# Fitting a minibinder to a CdiI immunity protein

How can a binder cover exposed nonpolar side chains while also accommodating the acidic groups around them? That is the problem posed by this largely helical site on a CdiI immunity protein domain-containing protein from Methylocystis echinoides. A 91-residue minibinder meets it with its third and fourth helices.

Target sequence: MATPKNSPDFDMLTAFFCPYAEEIYGSIENMIDAGWEGLVEGEATRARAFIDDLLSGDYTENDLREVWRKSKAAASPFRGAIGSCRAFLTLMRDRCPESRKDP

Starting binder: MSEKELSEMLQKEAVKTIEEIAKKKGRPFTPENIKTVENHLQEIADSPISADGYHAIMRLQHDVRKILGGDLTLEELREIQRAANRVLRSK

A model of the two together, with the target as the first chain:
Amino acid sequence: MATPKNSPDFDMLTAFFCPYAEEIYGSIENMIDAGWEGLVEGEATRARAFIDDLLSGDYTENDLREVWRKSKAAASPFRGAIGSCRAFLTLMRDRCPESRKDP
Amino acid sequence: MSEKELSEMLQKEAVKTIEEIAKKKGRPFTPENIKTVENHLQEIADSPISADGYHAIMRLQHDVRKILGGDLTLEELREIQRAANRVLRSK
Repeated sequence: MATPKNSPDFDMLTAFFCPYAEEIYGSIENMIDAGWEGLVEGEATRARAFIDDLLSGDYTENDLREVWRKSKAAASPFRGAIGSCRAFLTLMRDRCPESRKDP
Repeated sequence: MSEKELSEMLQKEAVKTIEEIAKKKGRPFTPENIKTVENHLQEIADSPISADGYHAIMRLQHDVRKILGGDLTLEELREIQRAANRVLRSK
């Protein structure tokens, strides 16, 4: 099955996953949070929707790793505590600050 | 205000933010440090609003952290990111 074409908004999130970012932010969660904060509302909405489509579709783990590989990430964080791309995308989705607009 | 004028104002505000962080740590920036920060901010201003722009922001954060001997808190890093992101998006 062909994997979806990466969105520019998703690519801005994955840009945060490079060796500099881990040294700077100290943890995967901090990198995720910094990435979401960098996006404005429309970009965050589209990036969230892209991740939702990835997670709800019939994509295999290898399909999801291919999407990640084609993005702007310079590292693959799918080891140790976060052992799969699906688990990592789930973590990214769970930390999306959708509700922050409401307060 | 023109896009150029807004960008220049936001770049100066970002320099001030970074200088204030450094001053609070007892490590005021030298003129050479300030020039390094200014060059990064101009690169950011010239970058597209994309992953490439975010890589430029991270290069700024990396050099500021290096100048400060690794002494940047998460809150300070996020403050620098916010200031630089305003520069990135001033176009």

All structures and outcomes here are computed predictions, not measurements. Each trial makes one mutation in the running best, initially the starting binder, and is judged against it.

## The edge of helix 3

Problem 1. Binder Ala51 touches target Lys72. What does the much larger side chain of A51W do?

Solution. The calculation has no real preference. Trp51 still touches only Lys72, so its bulk apparently finds no additional surface to cover. The running best stands.

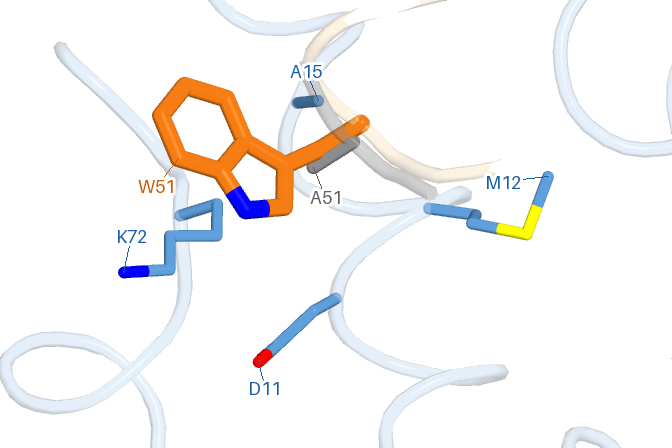
A51W near target Asp11, Met12, Ala15 and Lys72, with the old side chain gray, the new one orange and target residues blue. Only one of the repeated predictions is pictured each time, with dashes for its possible hydrogen bonds; the discussion ignores those that don't recur across predictions.

## Along helix 4

Problem 2. Binder Gln81 lies against target Phe16 and Ala34, hydrogen-bonding to Tyr25 and the Ala34 backbone. How does Q81K fare?

Solution. It is disfavored by the calculation. Lysine keeps those contacts except the Tyr25 bond. A charge is probably costly in this partly nonpolar spot.

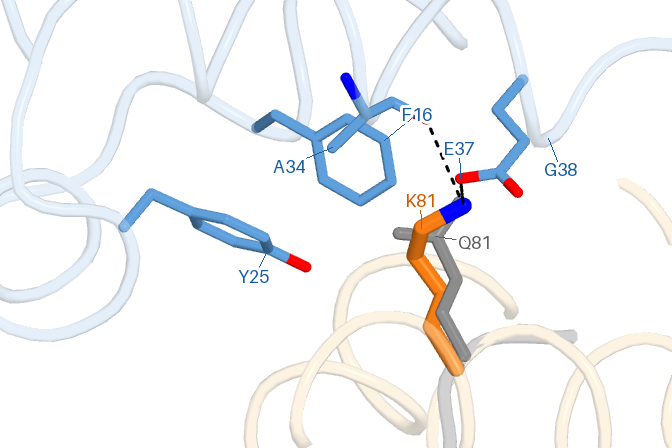
Q81K among target Phe16, Tyr25 and Ala34.

Problem 3. Q81I removes the same glutamine's hydrogen-bonding amide. What follows?

Solution. The result is about even, and Gln81 stays. Isoleucine rests against target Phe16 and Tyr25, suggesting that nonpolar contact can stand in for the hydrogen bonds.

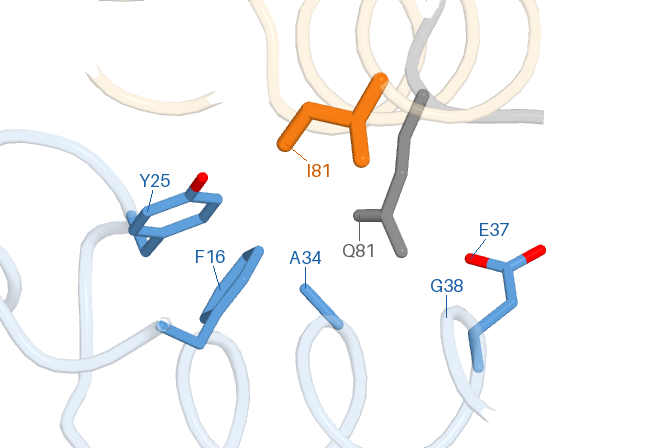
Q81I among target Phe16, Tyr25 and Ala34.

Problem 4. Q81E keeps the shape of that glutamine but makes it acidic. How is this received?

Solution. The calculation strongly disfavors it. Glu81 loses the glutamine's contacts and sits near target Glu37, where repulsion between like charges is the likely cause.

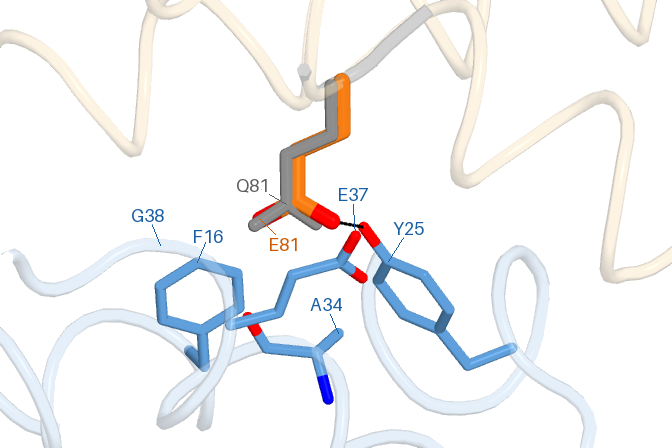
Q81E with target Phe16, Tyr25, Ala34 and Glu37.

Problem 5. What happens when Q81L sets leucine in the glutamine's place beside target Phe16, Tyr25 and Ala34?

Solution. It is neither favored nor disfavored, so Gln81 remains. Leucine touches Phe16 and Ala34 without hydrogen bonds. The position appears to want an uncharged side chain more than any particular bond.

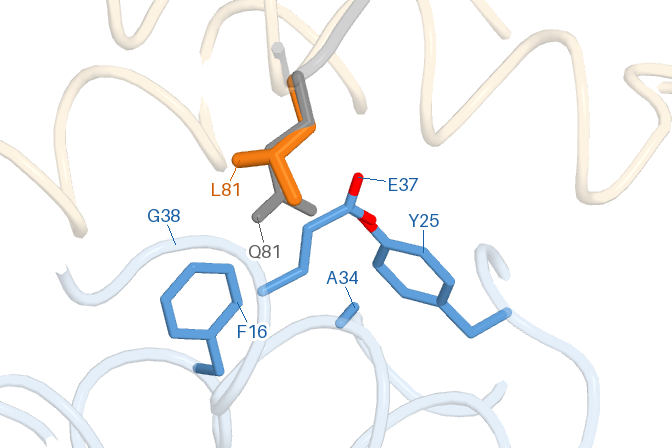
Q81L among target Phe16, Tyr25 and Ala34.

Problem 6. Near the binder's C-terminus, Arg89 forms a salt bridge with target Glu43, touches Val40 and hydrogen-bonds to the Gly38 backbone. What does R89A do?

Solution. This mutation is heavily disfavored, and the binder can no longer be placed reliably on the target. Alanine lacks both reach and charge, so an anchor has probably been removed.

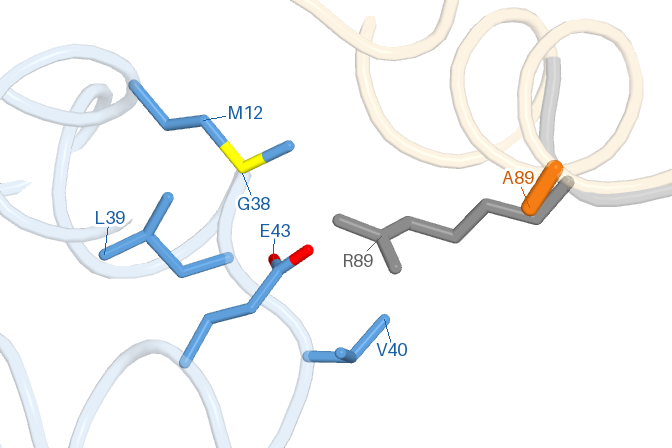
R89A near target Gly38, Val40 and Glu43.

Problem 7. Binder Arg78 lies against target Ala34 and pairs with the charge of Glu37. How does R78H compare?

Solution. The calculation rates the two alike, and Arg78 stays. Histidine touches Ala34 and Glu37 without a salt bridge, so covering this surface may be enough.

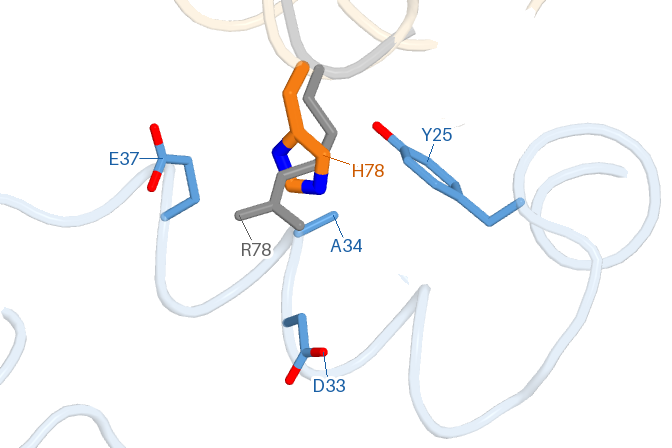
R78H beside target Ala34 and Glu37.

Problem 8. Binder Arg82 also touches target Glu37 and forms a salt bridge with it. What comes of R82N?

Solution. The calculation disfavors the change. Asparagine hydrogen-bonds to Glu37, but a short neutral amide seems a poor substitute for the charge pair. Binder Gln81 also slips off target Ala34.

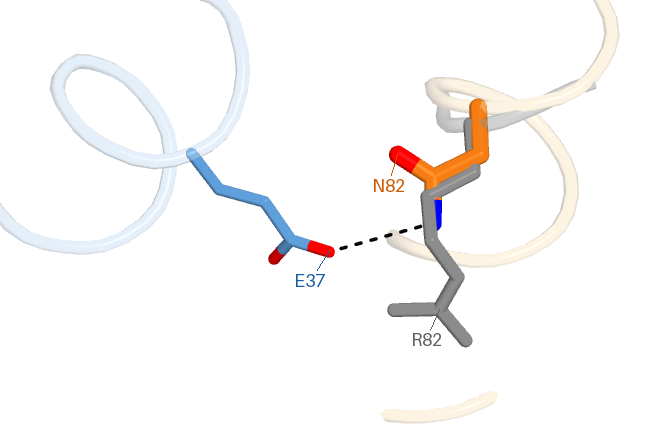
R82N beside target Glu37.

Problem 9. R89N puts a polar amide where binder Arg89 meets target Gly38, Val40 and Glu43. What is the result?

Solution. It is strongly disfavored, and the modelled placement again becomes uncertain. Polarity alone appears insufficient without arginine's length and charge, though these trials cannot separate the two.

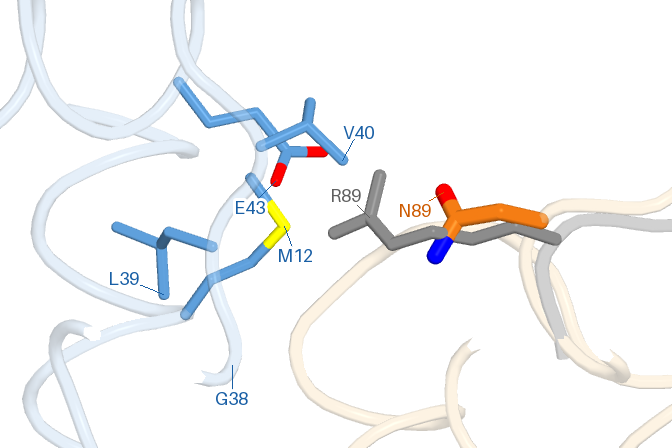
R89N near target Gly38, Val40 and Glu43.

## Across both helices

Problem 10. On helix 3, binder Met58 nestles against target Phe16, Cys18 and Ala21. How does the similarly sized glutamine of M58Q fare?

Solution. Glutamine is disfavored by the calculation. It hydrogen-bonds to the Phe16 backbone but gives up methionine's nonpolar contacts, which presumably matter more on this greasy patch.

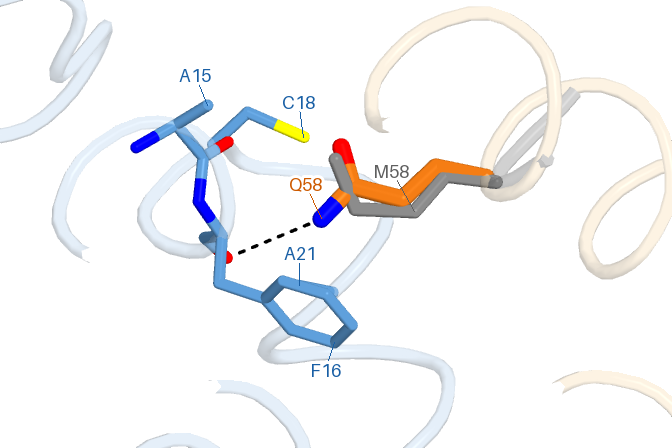
M58Q among target Phe16, Cys18 and Ala21.

Problem 11. A51V slightly enlarges the binder alanine next to target Lys72. What is the effect?

Solution. The calculation disfavors valine, even though it reaches target Asp11 and Ala15 as well as Lys72. Meanwhile binder Gln81 loses contact with target Phe16, Tyr25 and Ala34. A branched side chain may shift the binder's seating, but the local contacts do not explain the result.

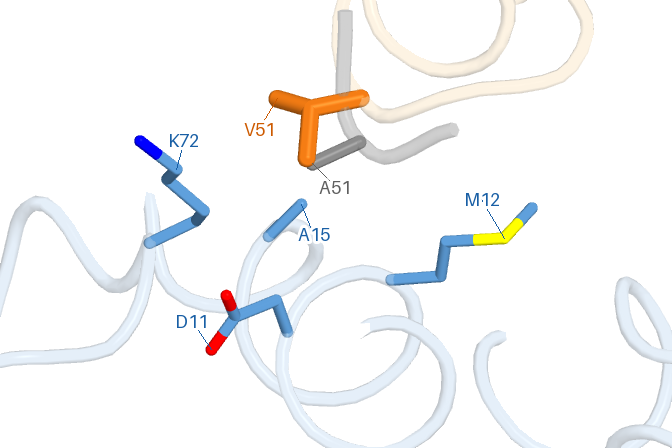
A51V near target Asp11, Ala15 and Lys72.

Problem 12. R82E reverses the charge of a binder arginine paired with target Glu37. What happens?

Solution. The reversal is disfavored. Glu82 makes no lasting contact with the target, and binder Gln81 leaves target Ala34. Together with R82N, this suggests that a positive charge is useful here.

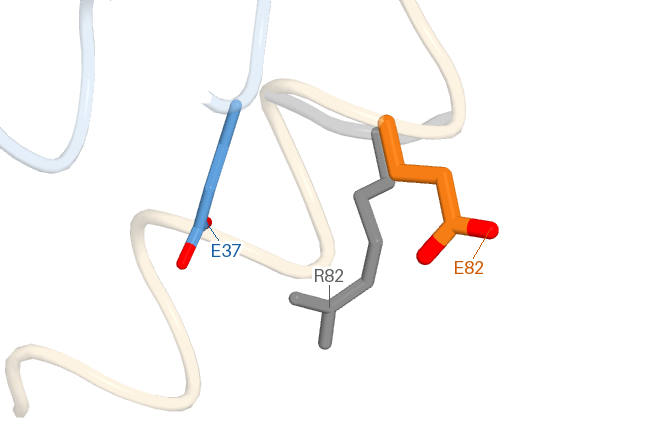
R82E near target Glu37.

Problem 13. R78N shortens the binder side chain that meets target Ala34 and Glu37. How does it compare?

Solution. Asparagine is disfavored by the calculation. It only grazes target Tyr25. Histidine also gives up the salt bridge yet holds level, so the likelier cost is leaving Ala34 and Glu37 uncovered.

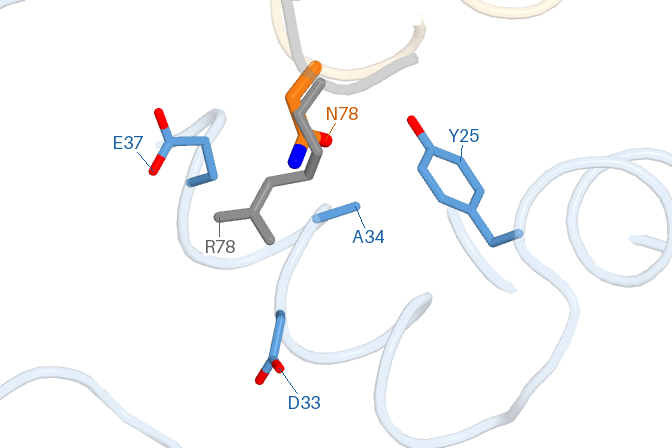
R78N with target Tyr25, Ala34 and Glu37.

## The face of helix 3

Problem 14. Binder Tyr54 touches target Met12, Phe16 and Gly38, and hydrogen-bonds to the Gly38 backbone. What does Y54M bring?

Solution. It is favored by the calculation and becomes the running best. Methionine keeps Met12 and Phe16 while letting go of Gly38, and binder Gln81 loses its bond to target Tyr25. A flexible nonpolar chain may fit better than a rigid ring, though no new contact accounts for the gain.

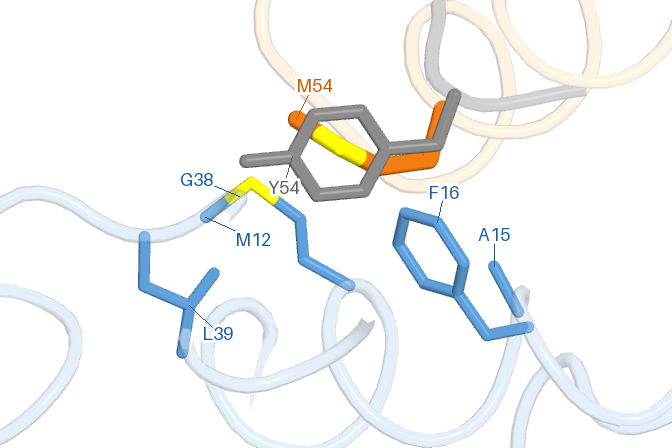
Y54M among target Met12, Phe16 and Gly38.

Problem 15. In the running best, binder Arg65 touches target Glu23 and Ile24, with a salt bridge and a backbone hydrogen bond to Glu23. How does R65Y fare?

Solution. The calculation favors tyrosine, which joins Met54 in the running best. Tyr65 lies against Glu23 and Ile24 without either polar link, while binder His62 loses touch with Ile24. The ring plausibly covers this surface well enough to outweigh a salt bridge that competes with water.

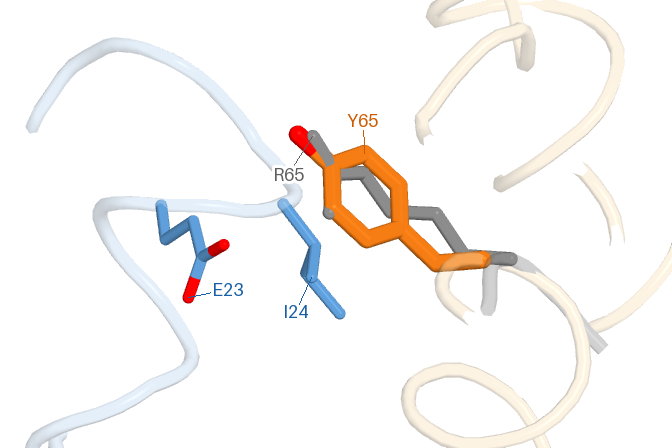
R65Y beside target Glu23 and Ile24.

Problem 16. Binder Ala51 now touches target Asp11 and Lys72. What does A51R do?

Solution. The calculation is indifferent, and alanine stays. Arginine hydrogen-bonds to target Thr14 and the backbones of Asp11, Ser71 and Lys72, and touches Ala15 and Lys72. Other contacts shift, with binder Met58 leaving target Tyr20 and Ala21. The cost of ordering and desolvating arginine may cancel its new bonds.

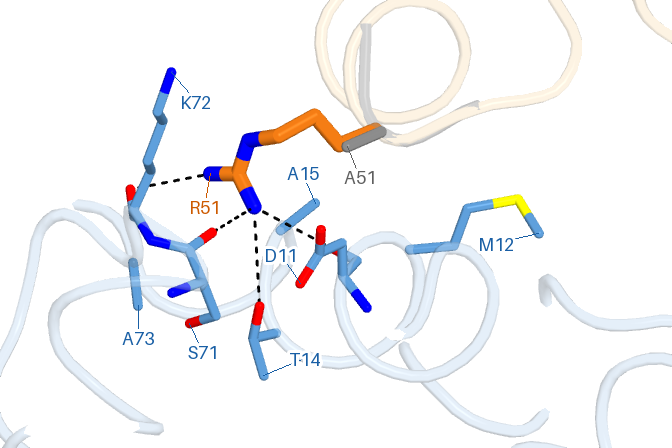
A51R among target Asp11, Thr14, Ala15, Ser71 and Lys72.

## What the target wants

The best design carries Y54M and R65Y. The calculation strongly favors it over the start and predicts its interface with confidence.

Final binder: MSEKELSEMLQKEAVKTIEEIAKKKGRPFTPENIKTVENHLQEIADSPISADGMHAIMRLQHDVYKILGGDLTLEELREIQRAANRVLRSK

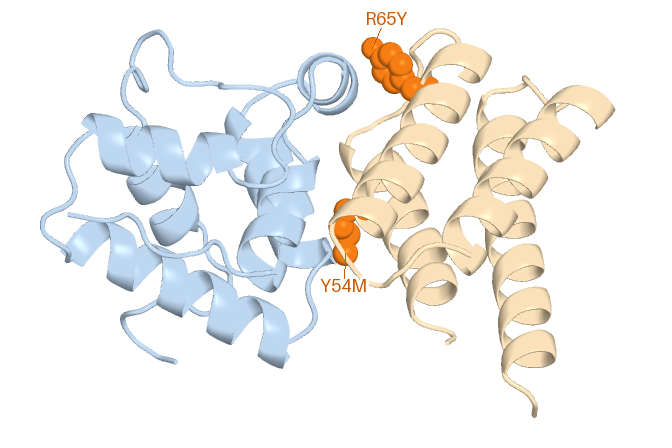
The final complex, with the target pale blue, the binder pale orange and the side chains changed by Y54M and R65Y as orange spheres.

On binder helix 3, the predictions favor nonpolar cover: methionine at 54 over target Met12 and Phe16, methionine at 58 over Phe16, Cys18 and Ala21, and tyrosine at 65 over Glu23 and Ile24. Alanine suffices at 51, where larger residues bring no gain.

On binder helix 4, they favor arginine at 89, reaching target Gly38, Val40 and Glu43, and at 82, paired with Glu37. Position 78 accepts arginine or histidine to cover target Ala34 and Glu37, while 81 accepts uncharged glutamine, leucine or isoleucine beside target Phe16.

The changes to avoid, by these predictions, are shortening binder Arg89, placing a charge at 81 (especially a negative one), putting asparagine at 78 or 82, and introducing glutamate at 82, glutamine at 58 or valine at 51.